The target is the DUF5689 domain-containing protein from Cesiribacter andamanensis.

Target sequence: MRLLYILLLFVGLACEENAMELPPLQATGQLQPLEASYFMYGTHVLNGENGELLYALQSTSLNLDTYIGKSVRISGTRISGYPVEGGPVYLEVTQVEMLNR

Starting antibody Fv, numbered sequentially along each chain: VH: QVQLKQSGPGLVQPSQSLSITCTVSGFSLDYYGVHWVRQSPGKGLEWLGVIWRDGETDYNTPFTSRLSINKDNSKSQVFFKMNSLQSNDTAIYYCARFRFTRQRTEAYWGQGTLVTVSA VL: DILLTQSPVILSVSPGERVSFSCRASQSIDGFLHWYQQRTNGSPRLLIKYASQSMDGIPSRFSGSGSGTDFTLSINSVESEDIADYYCQQVLGLPFTFGAGTKLELK

Here is the predicted structure of the unmutated complex.
């Protein structure tokens, strides 16, 4: 861990003059509300086919409550500073497509 | 709109069982858990347990041997059962829906059920 | 379990006075504390989330502050409809725990 941190710092000095935009991400799963949990970020989650937690979600442009319980493909951007608290990658969702399954 | 409505007996004899039904509307038990909290003169507000959307339960340690929470999602009902009541179990019992994250904080409470355990 | 100690037990005030409610946790809970109002015969009403953030529709006279172990709810000018019991709740983890409450009453 310390060696990886030192290497990232060394490489970062060569490349880190820019504020990097995180790339868009697409994922599929079942969209569910986020309730009380061991991590304290997001409004919803994306679960995989076996119920496994894939992502914490929020959206400033969409009402994710309308997709509760639906199988979806989402598009969004990773929110910087996450994961923390042992939680998942955190996404700002910009598009939701319902899947016919 | 989210509502939780409670029914059940108000007077219970010692060593008998308490049963309360919480009927929910404005949300589905397929996606949301329901918590139970009581309020007594002796211990104030006391969290008792929760049934999660998948049907798993967590109970507060003092109640694990006598508390059972079940549900029927098709009827939008949660069933609270506590056995072996004593006089110090006299309290107002609430069902509630909680969401506690920084981006979404919600607390919806039922109207409460006053339960009196007779001497 | 995380113990929450509220003080004082009773606050007696006249309309227009400023009041403060104290809640002290037995260990650090960062900002994971909620404040509730409960009127006679009512269910608890969430006022302040995460120590300092007002819920939608809560009058601006209510505010919260603190972090770690020491938390304060304040009303800067009490109105008659504010007469109620006030509770703090820690939400760091299960079991959720509550303070014993502070009763606000009118002189």
């Amino acid at each position: 861990m310390r060696l990886l941190y030192i290497l990232l710092l060394f490489v970062g000095l060569a490349c880190e003059e820019n504020a990097m935009e995180l790339p868009p991400l697409q994922a599929t799963g079942q969209l569910q509300p986020l309730e009380a949990s061991y991590f304290m970020y997001g409004t919803h989650v994306l679960n995989g086919e076996n119920g496994e937690l894939l992502y914490a979600l929020q959206s400033t442009s969409l009402n994710l409550d309308t997709y509760i319980g639906k199988s979806v493909r989402i598009s969004g951007t990773r929110i910087s500073g996450y994961p923390v608290e042992g939680g998942p990658v955190y996404l700002e969702v910009t598009q939701v497509e319902m899947l016919n399954r | 709109q989210v509502q939780l409505k409670q029914s059940g007996p108000g007077l219970v004899q010692p060593s008998q069982s308490l049963s309360i039904t919480c009927t929910v509307s404005g949300f589905s038990l397929d996606y949301y858990g329901v918590h139970w909290v009581r309020q007594s003169p002796g211990k104030g507000l006391e969290w008792l347990g929760v049934i999660w959307r998948d049907g798993e339960t967590d109970y507060n340690t003092p109640f694990t041997s006598r508390l059972s929470i079940n549900k029927d999602n098709s009827k939008s009902q949660v069933f609270f059962k506590m056995n072996s009541l004593q006089s110090n179990d006299t309290a107002i019992y609430y069902c509630a829906r909680f969401r506690f994250t920084r981006q979404r904080t919600e607390a919806y409470w039922g109207q409460g059920t006053l339960v009196t355990v007779s001497a | 379990d995380i113990l929450l100690t509220q003080s004082p037990v009773i606050l007696s005030v006249s309309p227009g006075e400023r009041v403060s409610f104290s809640c002290r946790a037995s260990q650090s809970i960062d900002g994971f504390l909620h404040w509730y109002q409960q009127r006679t015969n009512g269910s608890p009403r969430l006022l302040i989330k995460y120590a300092s953030q007002s819920m939608d529709g809560i009058p601006s006279r209510f505010s919260g502050s603190g972090s770690g172990t020491d938390f304060t709810l304040s009303i800067n000018s009490v109105e008659s409809e504010d007469i109620a019991d006030y509770y703090c709740q820690q939400v760091l983890g299960l079991p959720f725990t509550f303070g014993a409450g502070t009763k606000l009453e009118l002189k």

All structures and binding effects here are computed predictions, not measurements.

## Round 1: VH Q103K

Put simply, Q103K is predicted to make the antibody bind far less tightly. The CDR-H3 glutamine rests against target Y41 and G42 and hydrogen-bonds to the G42 backbone. With lysine, no reliable complex emerges, so a need for the neutral amide is only an inference. The starting sequence remains the working design.

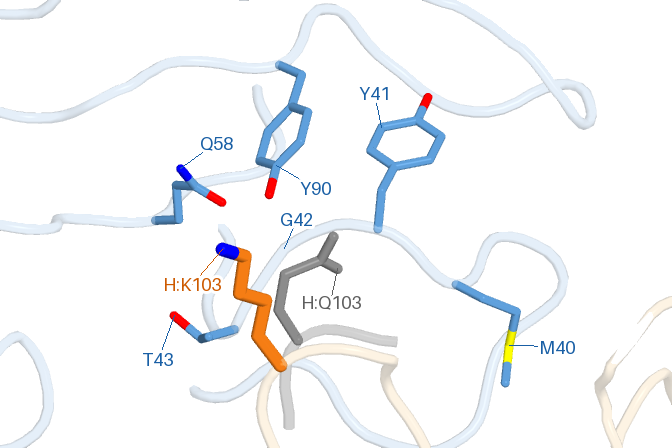
VH Q103K, with the old side chain gray, the new one orange and target residues, including Y41 and G42, blue. The close-ups each come from a single predicted structure, whose polar contacts are dashed; the discussion ignores those that don't recur across predictions.

## Round 2: VH D30N

The predicted verdict on D30N is a neutral change. Neither residue makes lasting contact with the target from this CDR-H1 position, which probably explains why the charge matters little. Aspartate stays.

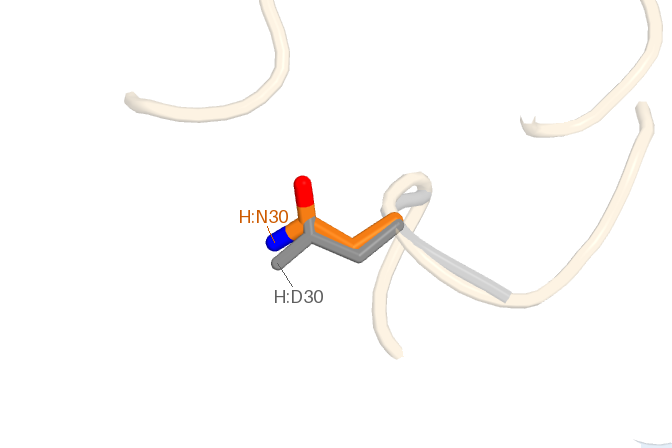
VH D30N, with no target residue close enough to draw.

## Round 3: VH Y31H

In silico, Y31H should raise affinity. The CDR-H1 tyrosine lies against target Q32, P33, I68 and G69. Histidine keeps P33 and I68, gives up G69 and hydrogen-bonds to Q32, while VH Y32 gains contact with target E35. A smaller polar ring seems to suit a patch with an amide beside nonpolar residues. The replacement joins the working design.

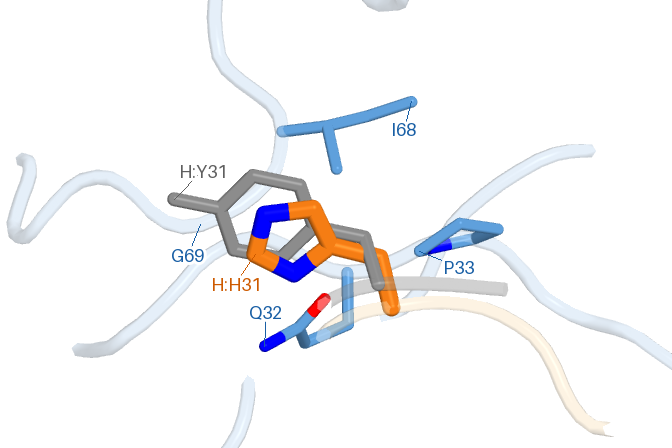
VH Y31H beside target Q32, P33, I68 and G69.

## Round 4: VH Q103L

Should Q103L be adopted, the target is expected to be held far more weakly. Leucine meets target T43 instead of Y41 and G42, and its side chain cannot hydrogen-bond to the G42 backbone. VH T101 also loses its packing against target M40 and Y41, suggesting that glutamine helps position the loop. Glutamine is retained.

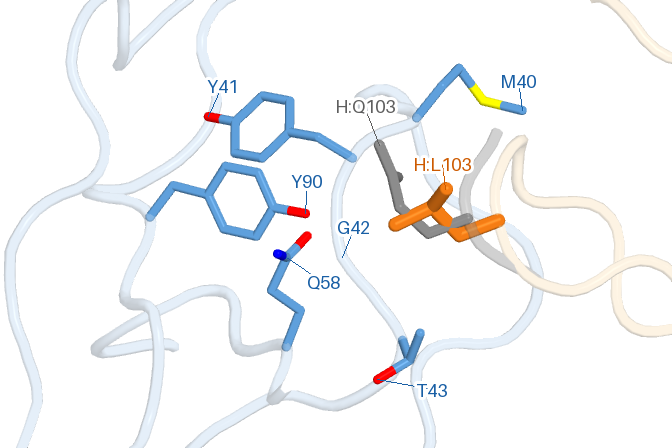
VH Q103L near target M40, Y41, G42 and T43.

## Round 5: VH F98N

In short, F98N loosens predicted binding. This CDR-H3 residue only grazes the target, at E35 before and A36 after. However, VH R99 loses its hydrogen bond to the target L34 backbone, and target E35 trades contact with VH Y32 and R99 for VH W52. The phenyl ring may brace its neighbours, and it stays.

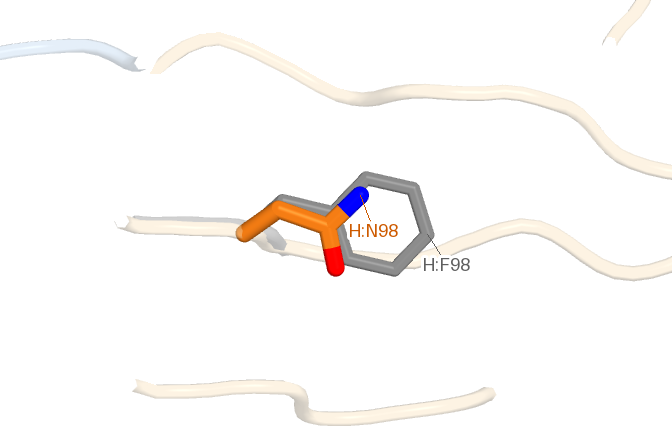
VH F98N, with no target residue within drawing range.

## Round 6: VH R53Q

For R53Q, the computed result is a large setback. The CDR-H2 arginine leans on target Q32, hydrogen-bonds to the P33 backbone and forms a salt bridge with E35. Glutamine, shorter and uncharged, merely brushes E35, and VH W52 loses contact with target A36. Arginine is kept.

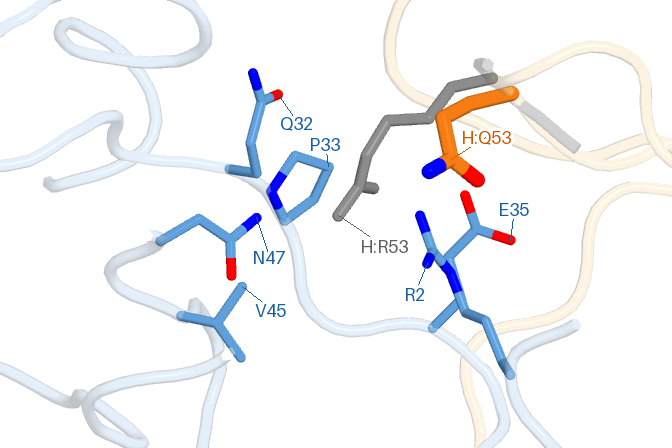
VH R53Q with target residues including Q32, P33 and E35.

## Round 7: VH R99Y

By computation, R99Y should lower affinity sharply. This CDR-H3 arginine hydrogen-bonds to the target backbone at L34 and T43. A rigid tyrosine probably cannot span those sites, although its modelled complex is too uncertain to confirm that. The working design is unchanged.

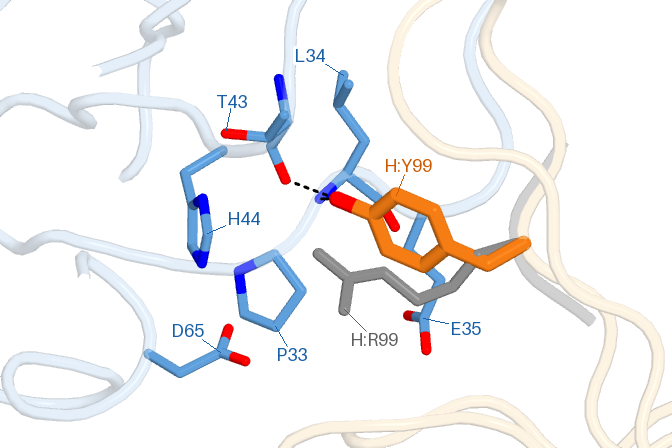
VH R99Y near target L34, E35 and T43.

## Round 8: VH R102G

With R102G in place, the predicted hold on the target is much weaker. The CDR-H3 arginine forms a salt bridge with target E85 and a backbone-to-backbone hydrogen bond with M40. Glycine keeps neither, and VH T101 and Q103 both lose contact with target Y41. Added flexibility may unsettle the loop, despite a new contact between VL Y50 and target M40. The replacement is dropped.

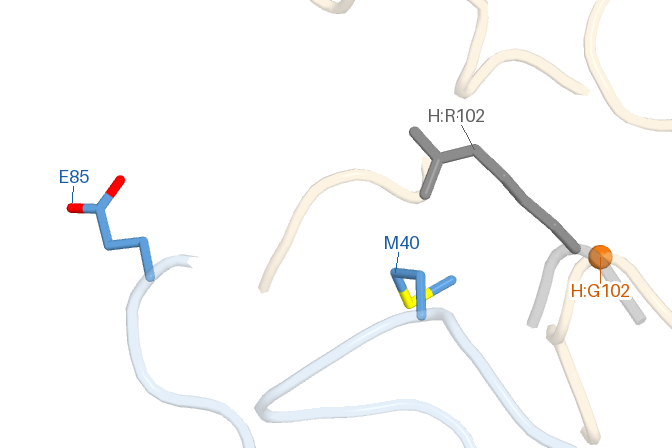
VH R102G beside target M40 and E85.

## Round 9: VH R53L

Simply stated, R53L makes the modelled antibody stick far less tightly. No dependable bound arrangement is found. Leucine's nonpolar side chain cannot reproduce arginine's bonds to the target P33 backbone and E35 carboxylate, a likely reason for the loss. Arginine remains.

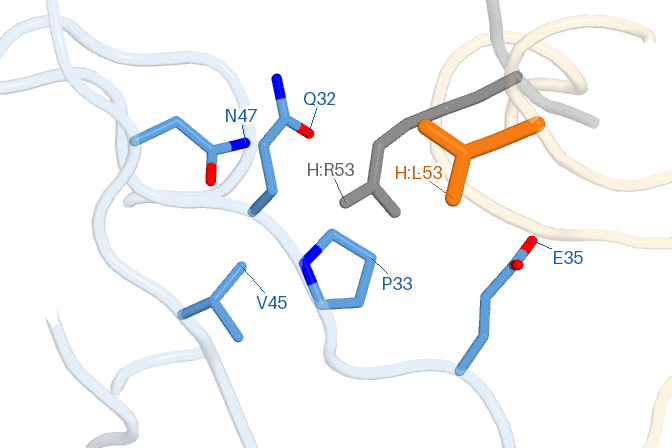
VH R53L near target Q32, P33 and E35.

## Round 10: VH T101N

The prediction for T101N is a major setback. In CDR-H3, threonine nestles against target L34, M40 and Y41 and hydrogen-bonds to the G42 backbone. Asparagine engages only L34, bonding to its backbone, while VH R102 loses its backbone bond with target M40. The longer amide appears to pull the loop out of alignment. Threonine stays in the working design.

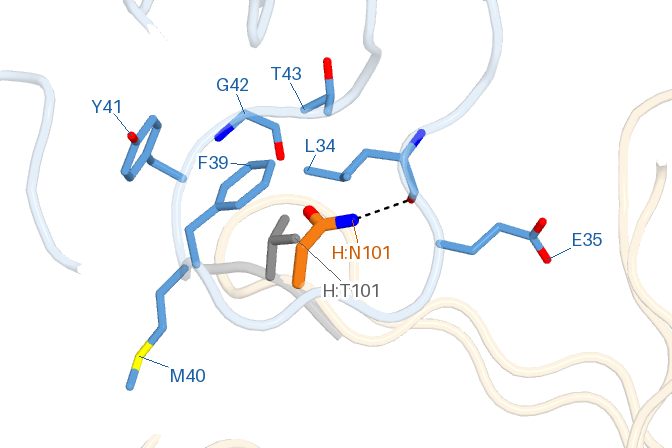
VH T101N among target L34, M40, Y41 and G42.

## Round 11: VH R53K

In silico, R53K should lower affinity. Lysine keeps the positive charge but only skims target Q32, losing the P33 hydrogen bond and E35 salt bridge. Charge alone seems insufficient without arginine's broad, hydrogen-donating guanidinium group. Lysine is not adopted.

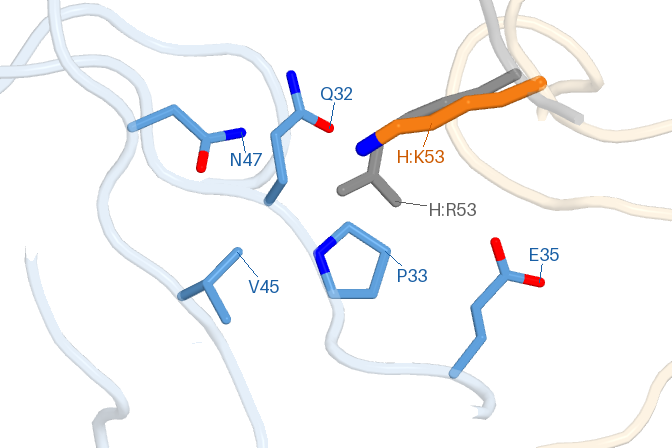
VH R53K alongside target Q32, P33 and E35.

## Round 12: VH T101S

Should T101S be adopted, the target is predicted to be held more tightly. Serine gives up target L34 but preserves the M40 and Y41 packing and the G42 backbone bond. Target E35 meets VH W52 in place of VH Y32 and R99, and VH Q103 loses packing against target G42. A compact hydroxyl side chain may fit more easily, though the contacts do not clearly explain the gain. Serine is carried forward.

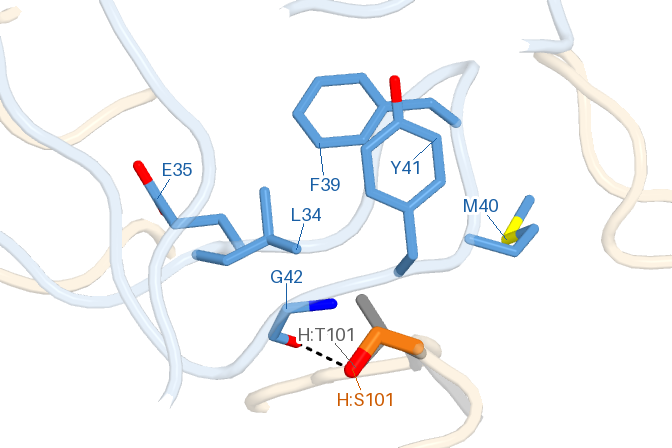
VH T101S among target L34, M40, Y41 and G42.

## Round 13: VH Q103L alongside S101

Put simply, Q103L again makes predicted binding far weaker. Here glutamine touches target Y41 and hydrogen-bonds to both Y90 and the G42 backbone. Leucine exchanges these for packing against target T43 and Q58, and VH S101 loses target Y41. Nonpolar contact appears a poor substitute for the amide's bonds, and glutamine stays.

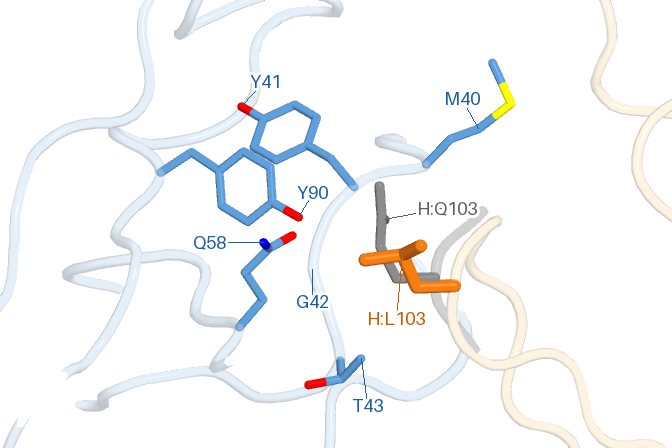
VH Q103L near target Y41, G42, T43, Q58 and Y90.

## Round 14: VH R53G

The computed verdict on R53G is a setback. Glycine loses the contacts with target Q32, P33 and E35. Meanwhile VH H31, Y32 and R99 pick up target G69, I68 and P33, respectively. That might explain a milder loss than with glutamine or leucine, though those were tried on an earlier working design. Arginine is retained.

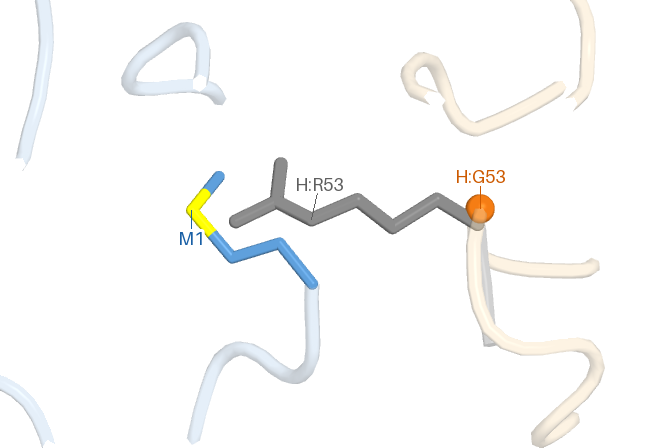
VH R53G and target M1, with the old binder laid onto the new pose.

## Round 15: VH W52R

In the model, W52R should raise affinity. Both side chains lie against target E35 from CDR-H2. After the replacement, VH R53 adds packing and a backbone hydrogen bond to E35, and VH F98 pairs backbones with target A36. VH R99 loses its bond to target L34, and VH Q103 its contact with target Y41. Extra positive charge plausibly suits the acidic E35, although VH R52 shows no salt bridge. The replacement is kept.

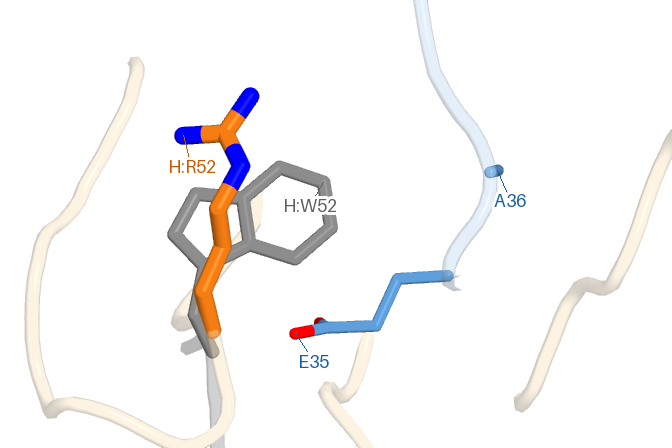
VH W52R beside target E35 and A36.

## The resulting design

The best design combines VH Y31H, T101S and W52R. It has a confidently modelled interface and is predicted to bind far better than the start.

Final sequence: VH: QVQLKQSGPGLVQPSQSLSITCTVSGFSLDHYGVHWVRQSPGKGLEWLGVIRRDGETDYNTPFTSRLSINKDNSKSQVFFKMNSLQSNDTAIYYCARFRFSRQRTEAYWGQGTLVTVSA VL: DILLTQSPVILSVSPGERVSFSCRASQSIDGFLHWYQQRTNGSPRLLIKYASQSMDGIPSRFSGSGSGTDFTLSINSVESEDIADYYCQQVLGLPFTFGAGTKLELK

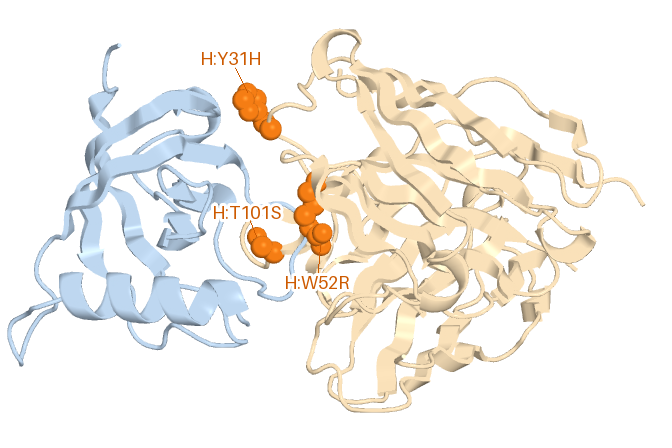
The final complex, with the target pale blue, the binder pale orange and side chains that differ from the start as orange spheres.

## What this target wants

The predictions favor a VH-led interface rich in hydrogen bonds to the target's backbone. Around target Q32, P33 and E35, they prefer a small polar ring at VH 31 and arginines at VH 52 and 53. Along target M40 to T43, they favor arginine at VH 99 and 102, a small hydroxyl at VH 101 and glutamine's amide at VH 103. VH R104 forms a salt bridge with target D65, and VL F32 and F96 touch target M40 and A36, but these positions remain untested.

The predictions argue against replacing VH R53, even with lysine, and against asparagine at VH 98 or 101, tyrosine at VH 99, glycine at VH 102, and leucine or lysine at VH 103.